# Nanobody substitutions against a Bacillaceae DUF1934 protein

The target is a DUF1934 domain-containing protein from Bacillaceae. Its site is formed by β-strands and adjoining loops, and mixes hydrophobic side chains with polar and charged ones.

Target sequence: MSAQIPVKVKVKTVINKEPFELTAFGRYSEKGDSTYLQYDEMMPEGTIHTTIKLKNGEVVILRKGAVDMRLHFITNKKTPGTFNTELGLMLTEADTKKVAIGEGQVEIHYDLDIQGSYAGTYHMNIQYEEVSE

The binder is a nanobody (VHH) that starts as: QVQLVESGGGLVQAGGSLRLSCAASGLTYKIWAAGWFRQAPGKEREFVAAIDVAGIINYADSVKGRFTISRDNSKNTQYLQMNSLKPEDTAVYYCAAVTPSPRNPMIFVQYWGQGTQVTVSS

Computed backbone of the complex, before any changes:
Amino acid sequence: MSAQIPVKVKVKTVINKEPFELTAFGRYSEKGDSTYLQYDEMMPEGTIHTTIKLKNGEVVILRKGAVDMRLHFITNKKTPGTFNTELGLMLTEADTKKVAIGEGQVEIHYDLDIQGSYAGTYHMNIQYEEVSE
Amino acid sequence: QVQLVESGGGLVQAGGSLRLSCAASGLTYKIWAAGWFRQAPGKEREFVAAIDVAGIINYADSVKGRFTISRDNSKNTQYLQMNSLKPEDTAVYYCAAVTPSPRNPMIFVQYWGQGTQVTVSS
């Protein structure tokens, strides 16, 4: 495991046409061929621990805590995922149009289905940079 | 702000029926799953029934065959028809819903109503 490097993370997402943005401070690390971004989101519903894993042009986003979710993104592929709720486990499908991984930046375009029903179209941009403090 | 409001609770004799309603207001996104929980005095809250966006329904074993969940998507309202009620069905019934969070729609949030009392006399 590499040392964890403090980073500032900005996530900008457009969902159907509505923009959303968050900024968080977290950690960057590497293990083997994988890069990990880890940060917390403080929501009224509770704390969400987010892990973004980058490997071989693929992205996995895992969320634990106030929510329990896993999504996997592969360009031009439909991939299964999960939203685990108190009302039951919901199966998702991400139909990913684009994954672009660059220096300090990840871009993901996908359609999301939940239990076979269209839930939205997502354009997500994740930027991260090392912080000195 | 999303609010869930239950109605239709009350006092009923064993063997009787009640229909609970749960109306959702203030929604930004459609409901992914909706359902009912109940809590009797001195007991933990327990799952009763759920219906998801695909129309898949699940019931607790204790109510299967007696309770029916349904929804009217045009009114953002779900219903719990409770037939053949027993004294052990006495509880506060809470409706619940799962939807994308309006603050971060990449996640979901779970909403709860304030509950409605159902009392089944022997």
């Amino acid at each position: 495991m590499s040392a964890q490097i403090p980073v500032k993370v900005k996530v900008k997402t457009v969902i159907n046409k509505e923009p959303f943005e968050l900024t968080a401070f977290g950690r960057y690390s590497e293990k083997g061929d994988s890069t990990y971004l880890q940060y917390d989101e403080m929501m009224p519903e509770g704390t969400i621990h987010t892990t973004i894993k980058l490997k071989n042009g693929e992205v996995v986003i895992l969320r634990k805590g106030a929510v329990d979710m896993r999504l996997h993104f592969i360009t031009n592929k439909k991939t299964p995922g999960t939203f685990n709720t108190e009302l039951g486990l919901m199966l998702t499908e991400a139909d990913t149009k684009k994954v672009a991984i660059g220096e300090g930046q990840v871009e993901i375009h996908y359609d999301l289905d939940i239990q076979g029903s269209y839930a939205g179209t997502y354009h997500m941009n994740i930027q991260y940079e090392e912080v000195s403090e | 702000q999303v609010q869930l409001v239950e109605s239709g609770g009350g006092l009923v004799q064993a063997g009787g029926s009640l229909r609970l309603s749960c109306a959702a207001s203030g929604l930004t996104y459609k409901i992914w799953a909706a359902g009912w929980f109940r809590q009797a005095p001195g007991k933990e809250r327990e799952f009763v029934a759920a219906i998801d966006v695909a129309g898949i329904i699940n019931y607790a074993d204790s109510v299967k065959g007696r309770f029916t969940i349904s929804r009217d998507n045009s009114k953002n309202t779900q219903y719990l028809q409770m037939n053949s009620l027993k004294p052990e069905d006495t509880a506060v019934y809470y409706c619940a819903a799962v939807t994308p969070s309006p603050r971060n729609p990449m996640i979901f949030v779970q909403y709860w109503g304030q509950g409605t009392q159902v009392t089944v006399s022997s």

Residues are numbered sequentially along each chain, not by an antibody scheme. Nothing here is measured experimentally: all structures and binding effects are computational predictions.

## Round 1: F108→I

With F108→I in the binder's CDR3, predicted binding is about the same. The phenylalanine lies against target V67, M69, F83 and T85, while the smaller isoleucine keeps V67 and F83. A hydrophobic side chain covering part of this patch may be enough. The starting design remains the best design so far.

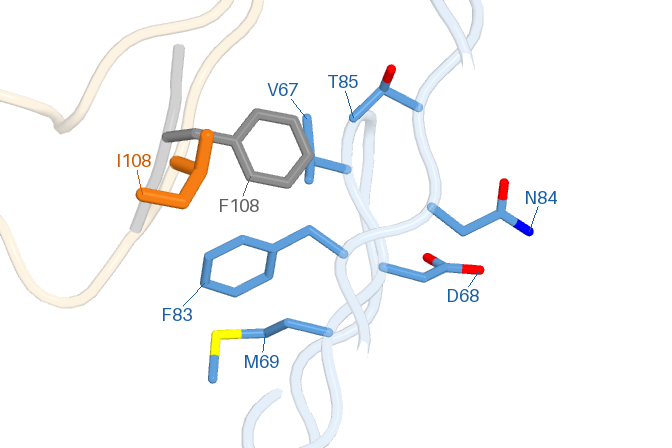
Binder F108→I beside target V67, M69, F83 and T85, with the old side chain gray, the new one orange and target residues blue. Throughout, dashed lines are the polar contacts of just the one model drawn; some don't hold up in repeat predictions, and the text doesn't count them.

## Round 2: P105→E

The CDR3 substitution P105→E makes little difference to predicted binding. Proline rests on target I15 and F20, and glutamate retains only I15. Neither the rigid ring nor its contact with F20 appears essential, but the substitution is not kept.

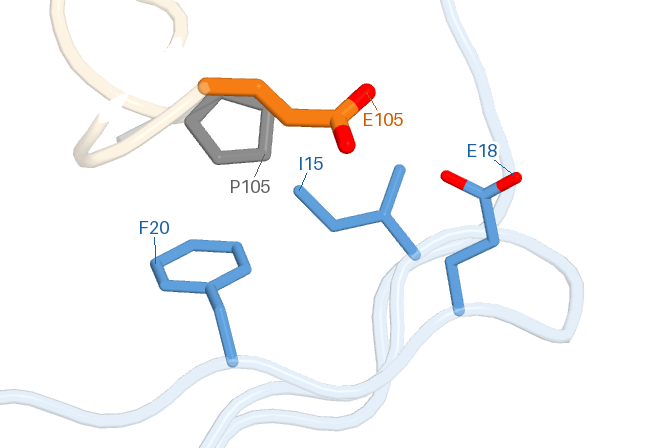
Binder P105→E with target I15, E18 and F20.

## Round 3: I107→E

Predicted binding is far weaker with I107→E in CDR3. Isoleucine sits among target M43, I48, R63 and M69. Glutamate gives up that packing for a salt bridge to R63, and brings its negative charge close to target E41. Lost hydrophobic contact and charge repulsion probably outweigh the new ion pair, and the binder keeps I107.

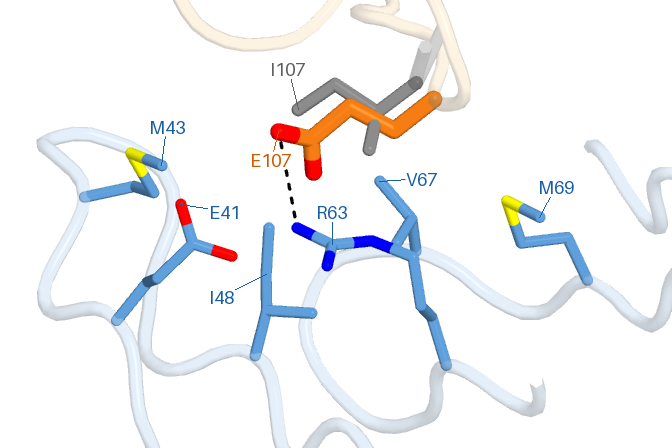
Binder I107→E with target E41, M43, I48, R63 and M69.

## Round 4: W32→M

In CDR1, W32→M leaves predicted binding essentially unchanged. Tryptophan spans target F83, M90, I114 and A119, whereas methionine touches M90 and I114. Its long, flexible side chain seems to cover enough of this nonpolar surface to stand in for the ring. The starting design stays in place.

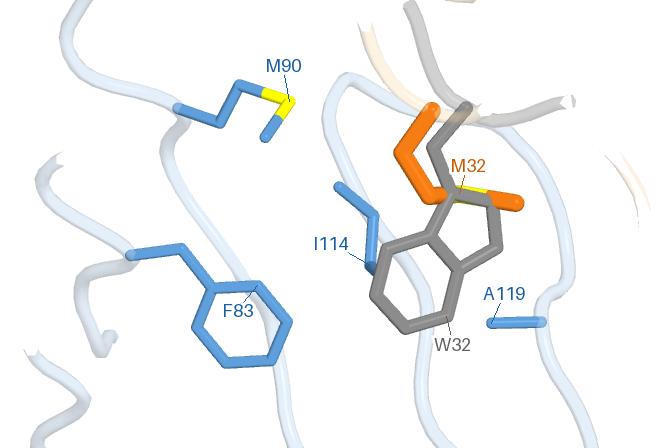
Binder W32→M with target F83, M90, I114 and A119.

## Round 5: V53→L

V53→L in CDR2 gives weaker predicted binding. Leucine keeps valine's contact with target S117 and also reaches A119, while binder W32 loses its contact with target M90. The larger side chain may disturb the neighbouring packing, and valine is retained.

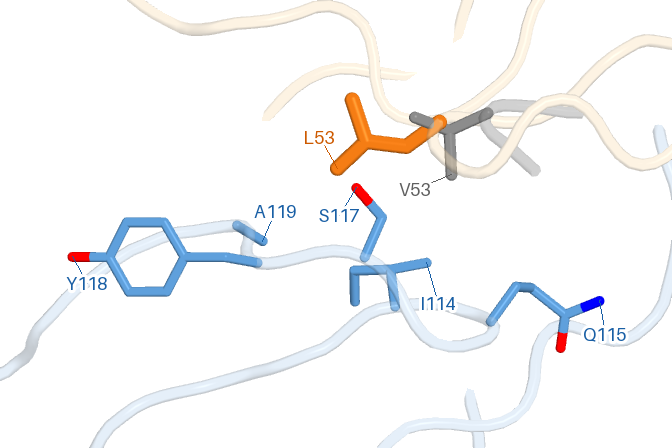
Binder V53→L with target I114, S117 and A119.

## Round 6: A54→S

Predicted binding holds about level with A54→S in CDR2. Alanine rests against target Q115, and serine instead hydrogen-bonds to that residue's backbone. A hydroxyl must give up bonds to water to make such a contact, which may cancel the benefit. The substitution is not carried forward.

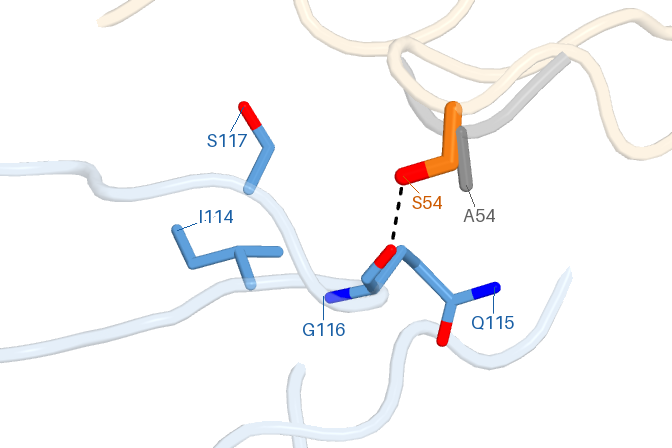
Binder A54→S with target Q115, G116 and S117.

## Round 7: M106→E

With M106→E in CDR3, predicted binding is stronger. Methionine lies against target V11, T13, Y122 and M124. Glutamate still touches T13 and Y122, and adds a hydrogen bond to T13 and a salt bridge to target R63.

Glutamate at binder position 107 also reaches R63, so the salt bridge alone is an incomplete explanation. The likely difference is that at 106 it also has a hydrogen-bond partner and keeps some packing, with no close like charge evident. The E106 variant becomes the best design so far.

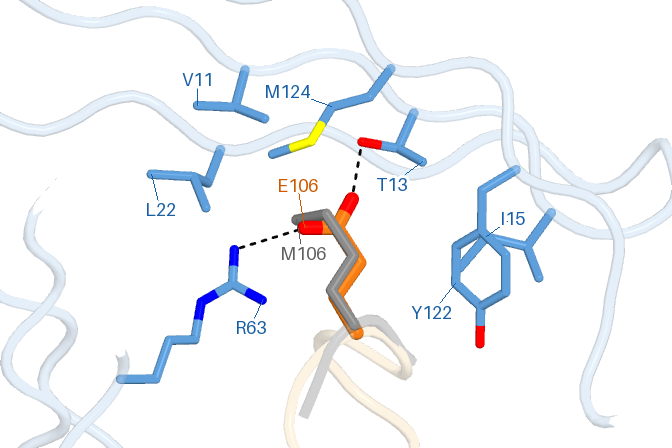
Binder M106→E with target V11, T13, R63, Y122 and M124.

## Round 8: V53→I

Adding V53→I to CDR2 of the E106 design makes predicted binding far weaker. Valine here touches target Q115 and S117, while isoleucine meets I114, S117 and A119. Nearby, binder W32 trades target S117 for L112, and binder F108 loses target I114. As with leucine, extra bulk may displace neighbouring side chains, though the contacts do not explain why the penalty is so large. Valine stays.

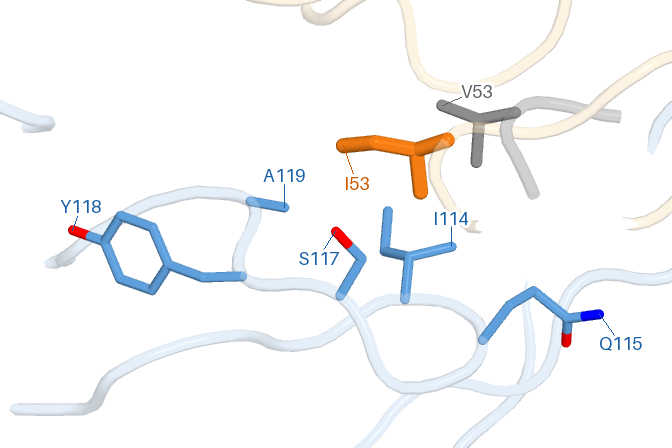
Binder V53→I with target I114, Q115, S117 and A119.

## Round 9: W32→L

The CDR1 substitution W32→L results in weaker predicted binding. In the best design so far, tryptophan covers target M90, I114, S117 and A119, of which leucine keeps only I114. Leucine is as hydrophobic as the methionine tolerated earlier, but it is shorter and branched, so it probably lacks the reach this surface calls for. It is not kept.

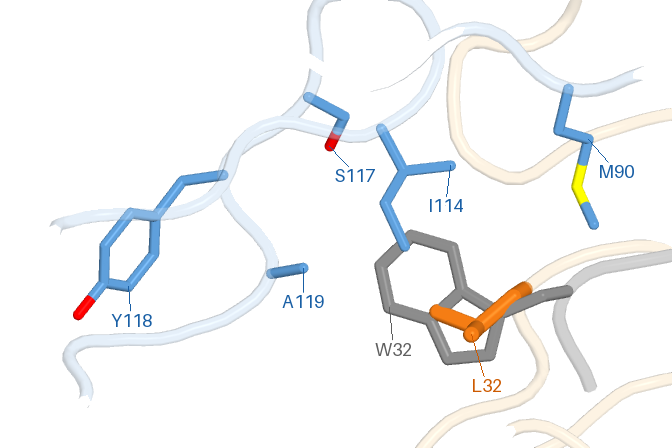
Binder W32→L with target M90, I114, S117 and A119.

## Round 10: V109→N

Predicted binding is weaker after V109→N in CDR3. Valine leans on target E45, and asparagine replaces that packing with a hydrogen bond to the same residue. Binder E106 also loses contact with target Y122. Glutamate has a nonpolar stem as well as a charged tip, and covering E45 may be worth more than a hydrogen bond that competes with water. The binder retains V109.

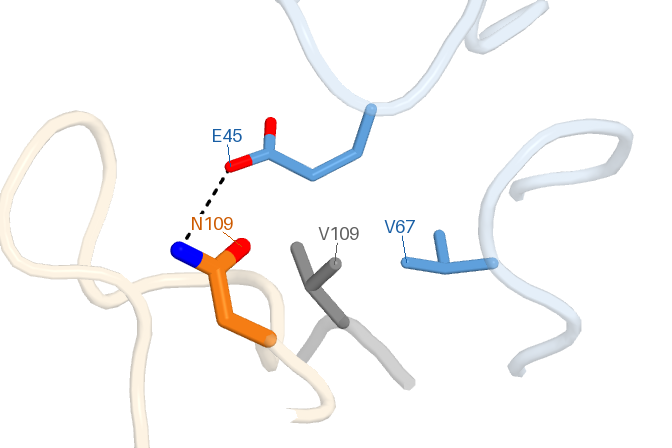
Binder V109→N with target E45 and V67.

## Round 11: Y29→G

Y29→G in CDR1 has no clear effect on predicted binding. Tyrosine only grazes target E18 and F20, and glycine makes no lasting contact. That a whole aromatic side chain can go suggests it contributes little to the interface. The best design so far is unchanged.

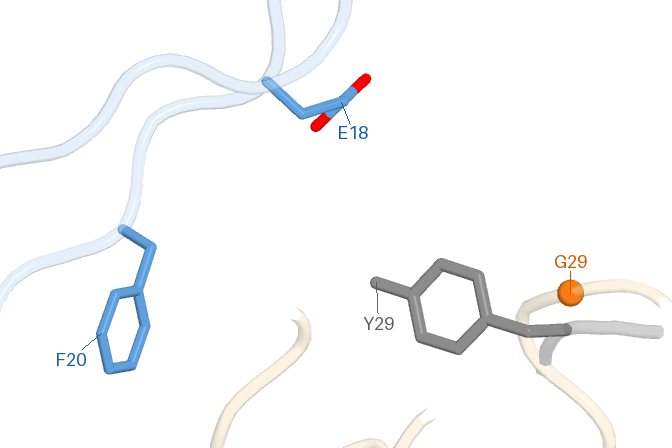
Binder Y29→G with target E18 and F20.

## Round 12: V109→T

With V109→T in CDR3, predicted binding comes out weaker. Like asparagine, threonine swaps packing against target E45 for a hydrogen bond, and binder E106 again loses target Y122. Threonine has nearly the shape of valine, which points to polarity rather than size as the cause. The substitution is dropped.

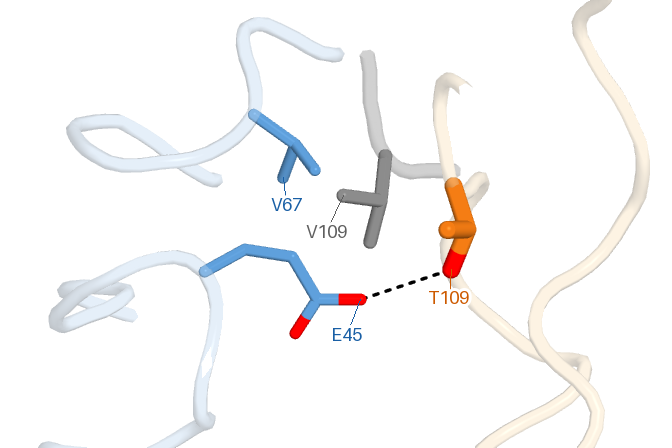
Binder V109→T with target E45 and V67.

## Round 13: W32→Y

After W32→Y in CDR1, predicted binding is much the same. Tyrosine preserves tryptophan's contacts with target M90, I114 and A119, missing only S117. This fits the idea that the position needs a side chain reaching beyond I114. Tryptophan is carried forward.

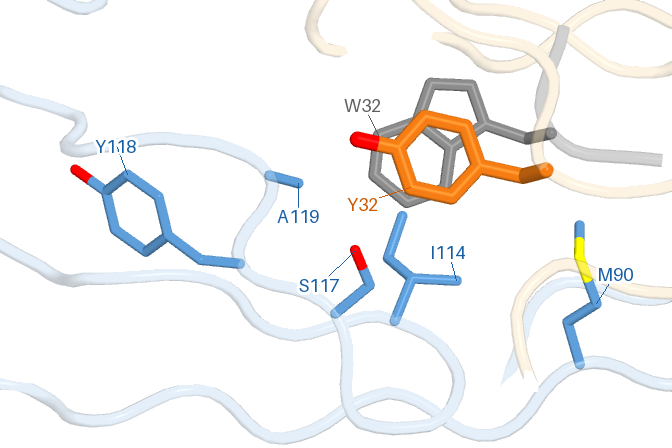
Binder W32→Y with target M90, I114, S117 and A119.

## Round 14: D52→F

D52→F in CDR2 gives stronger predicted binding. Aspartate hydrogen-bonds to target Q115, whereas phenylalanine lies across G88, M90 and Q115. Glycine leaves its backbone open to a flat ring and methionine is a good partner for aromatics, so the added packing plausibly outweighs the lost hydrogen bond. Meanwhile, binder A33 loses its close contact with target L87 and M90. This variant, with F52 and E106, becomes the best design so far.

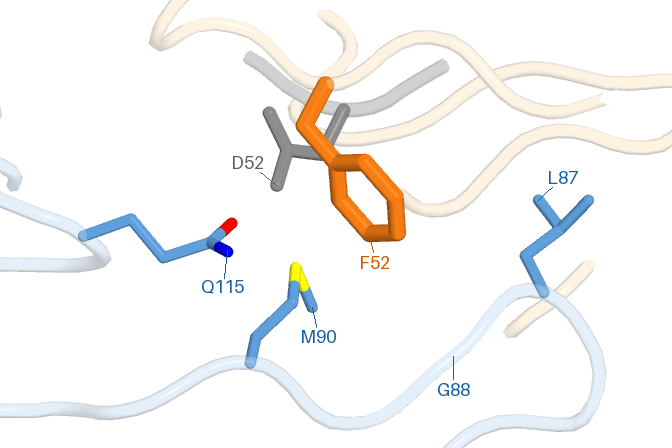
Binder D52→F with target L87, G88, M90 and Q115.

## Round 15: A33→V

Predicted binding is weaker when A33→V is added in CDR1. Alanine now only brushes target L87 and M90. Valine presses against both, while binder V98 loses its contact with M90. Crowding is possible, but the contacts do not clearly explain the result. Alanine stays.

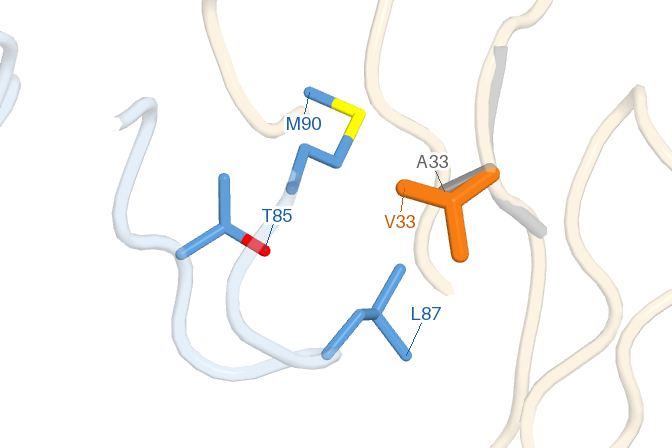
Binder A33→V with target T85, L87 and M90.

## Round 16: W32→L alongside F52

In the design carrying F52 and E106, the CDR1 substitution W32→L makes predicted binding far weaker. Tryptophan touches target I114, S117 and A119, and leucine once more holds only I114. Binder Q110 and Y111 also lose their packing against target E86 and E45, respectively. Insufficient reach is again the likely cause, perhaps compounded by these losses in CDR3. The substitution is not kept.

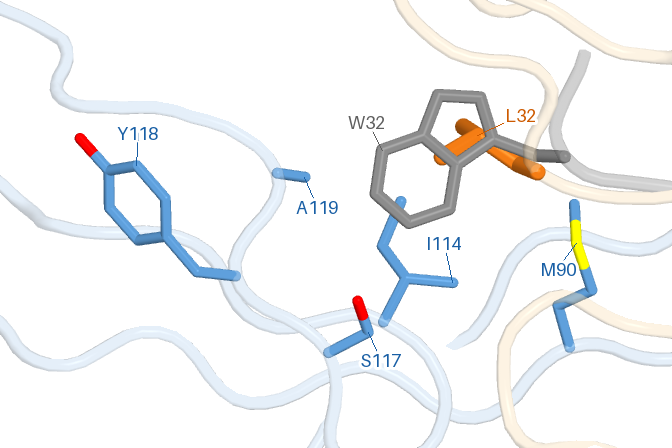
Binder W32→L with target M90, I114, S117 and A119.

## The design with D52→F and M106→E

The best design overall comes from round 14 and carries D52→F and M106→E. Its predicted binding is far stronger than that of the starting design, and its interface is modelled with confidence.

Final sequence: QVQLVESGGGLVQAGGSLRLSCAASGLTYKIWAAGWFRQAPGKEREFVAAIFVAGIINYADSVKGRFTISRDNSKNTQYLQMNSLKPEDTAVYYCAAVTPSPRNPEIFVQYWGQGTQVTVSS

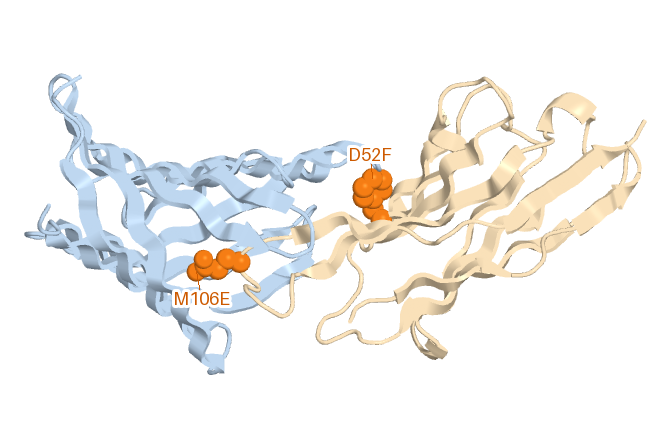
The whole final complex, with the target pale blue, the binder pale orange and the side chains changed by D52→F and M106→E as orange spheres.

## What this target wants from a binder

The predictions favor hydrophobic coverage combined with a precisely placed charge. At binder position 106 they favor glutamate, paired with target R63 and T13, and at 52 they favor phenylalanine over target G88, M90 and Q115. Binder 107 is better with isoleucine against target I48 and its neighbours, and 109 with nonpolar valine against target E45. Binder 32 needs reach across the surface around target I114: tryptophan, tyrosine and methionine all serve in the designs where they are tried.

The modelled interface also surrounds target E86 and L87 with binder F37, R45, A50, A96, Q110 and W112, although no round tests these positions. The binder tolerates glycine at 29, serine at 54, glutamate at 105 and isoleucine at 108, each without predicted gain.

The predictions disfavor glutamate at binder 107, leucine at 32, asparagine or threonine at 109, and added bulk at 33 or 53. Several of these create a hydrogen bond, a salt bridge or extra packing, so a new contact should be weighed against what it replaces or displaces.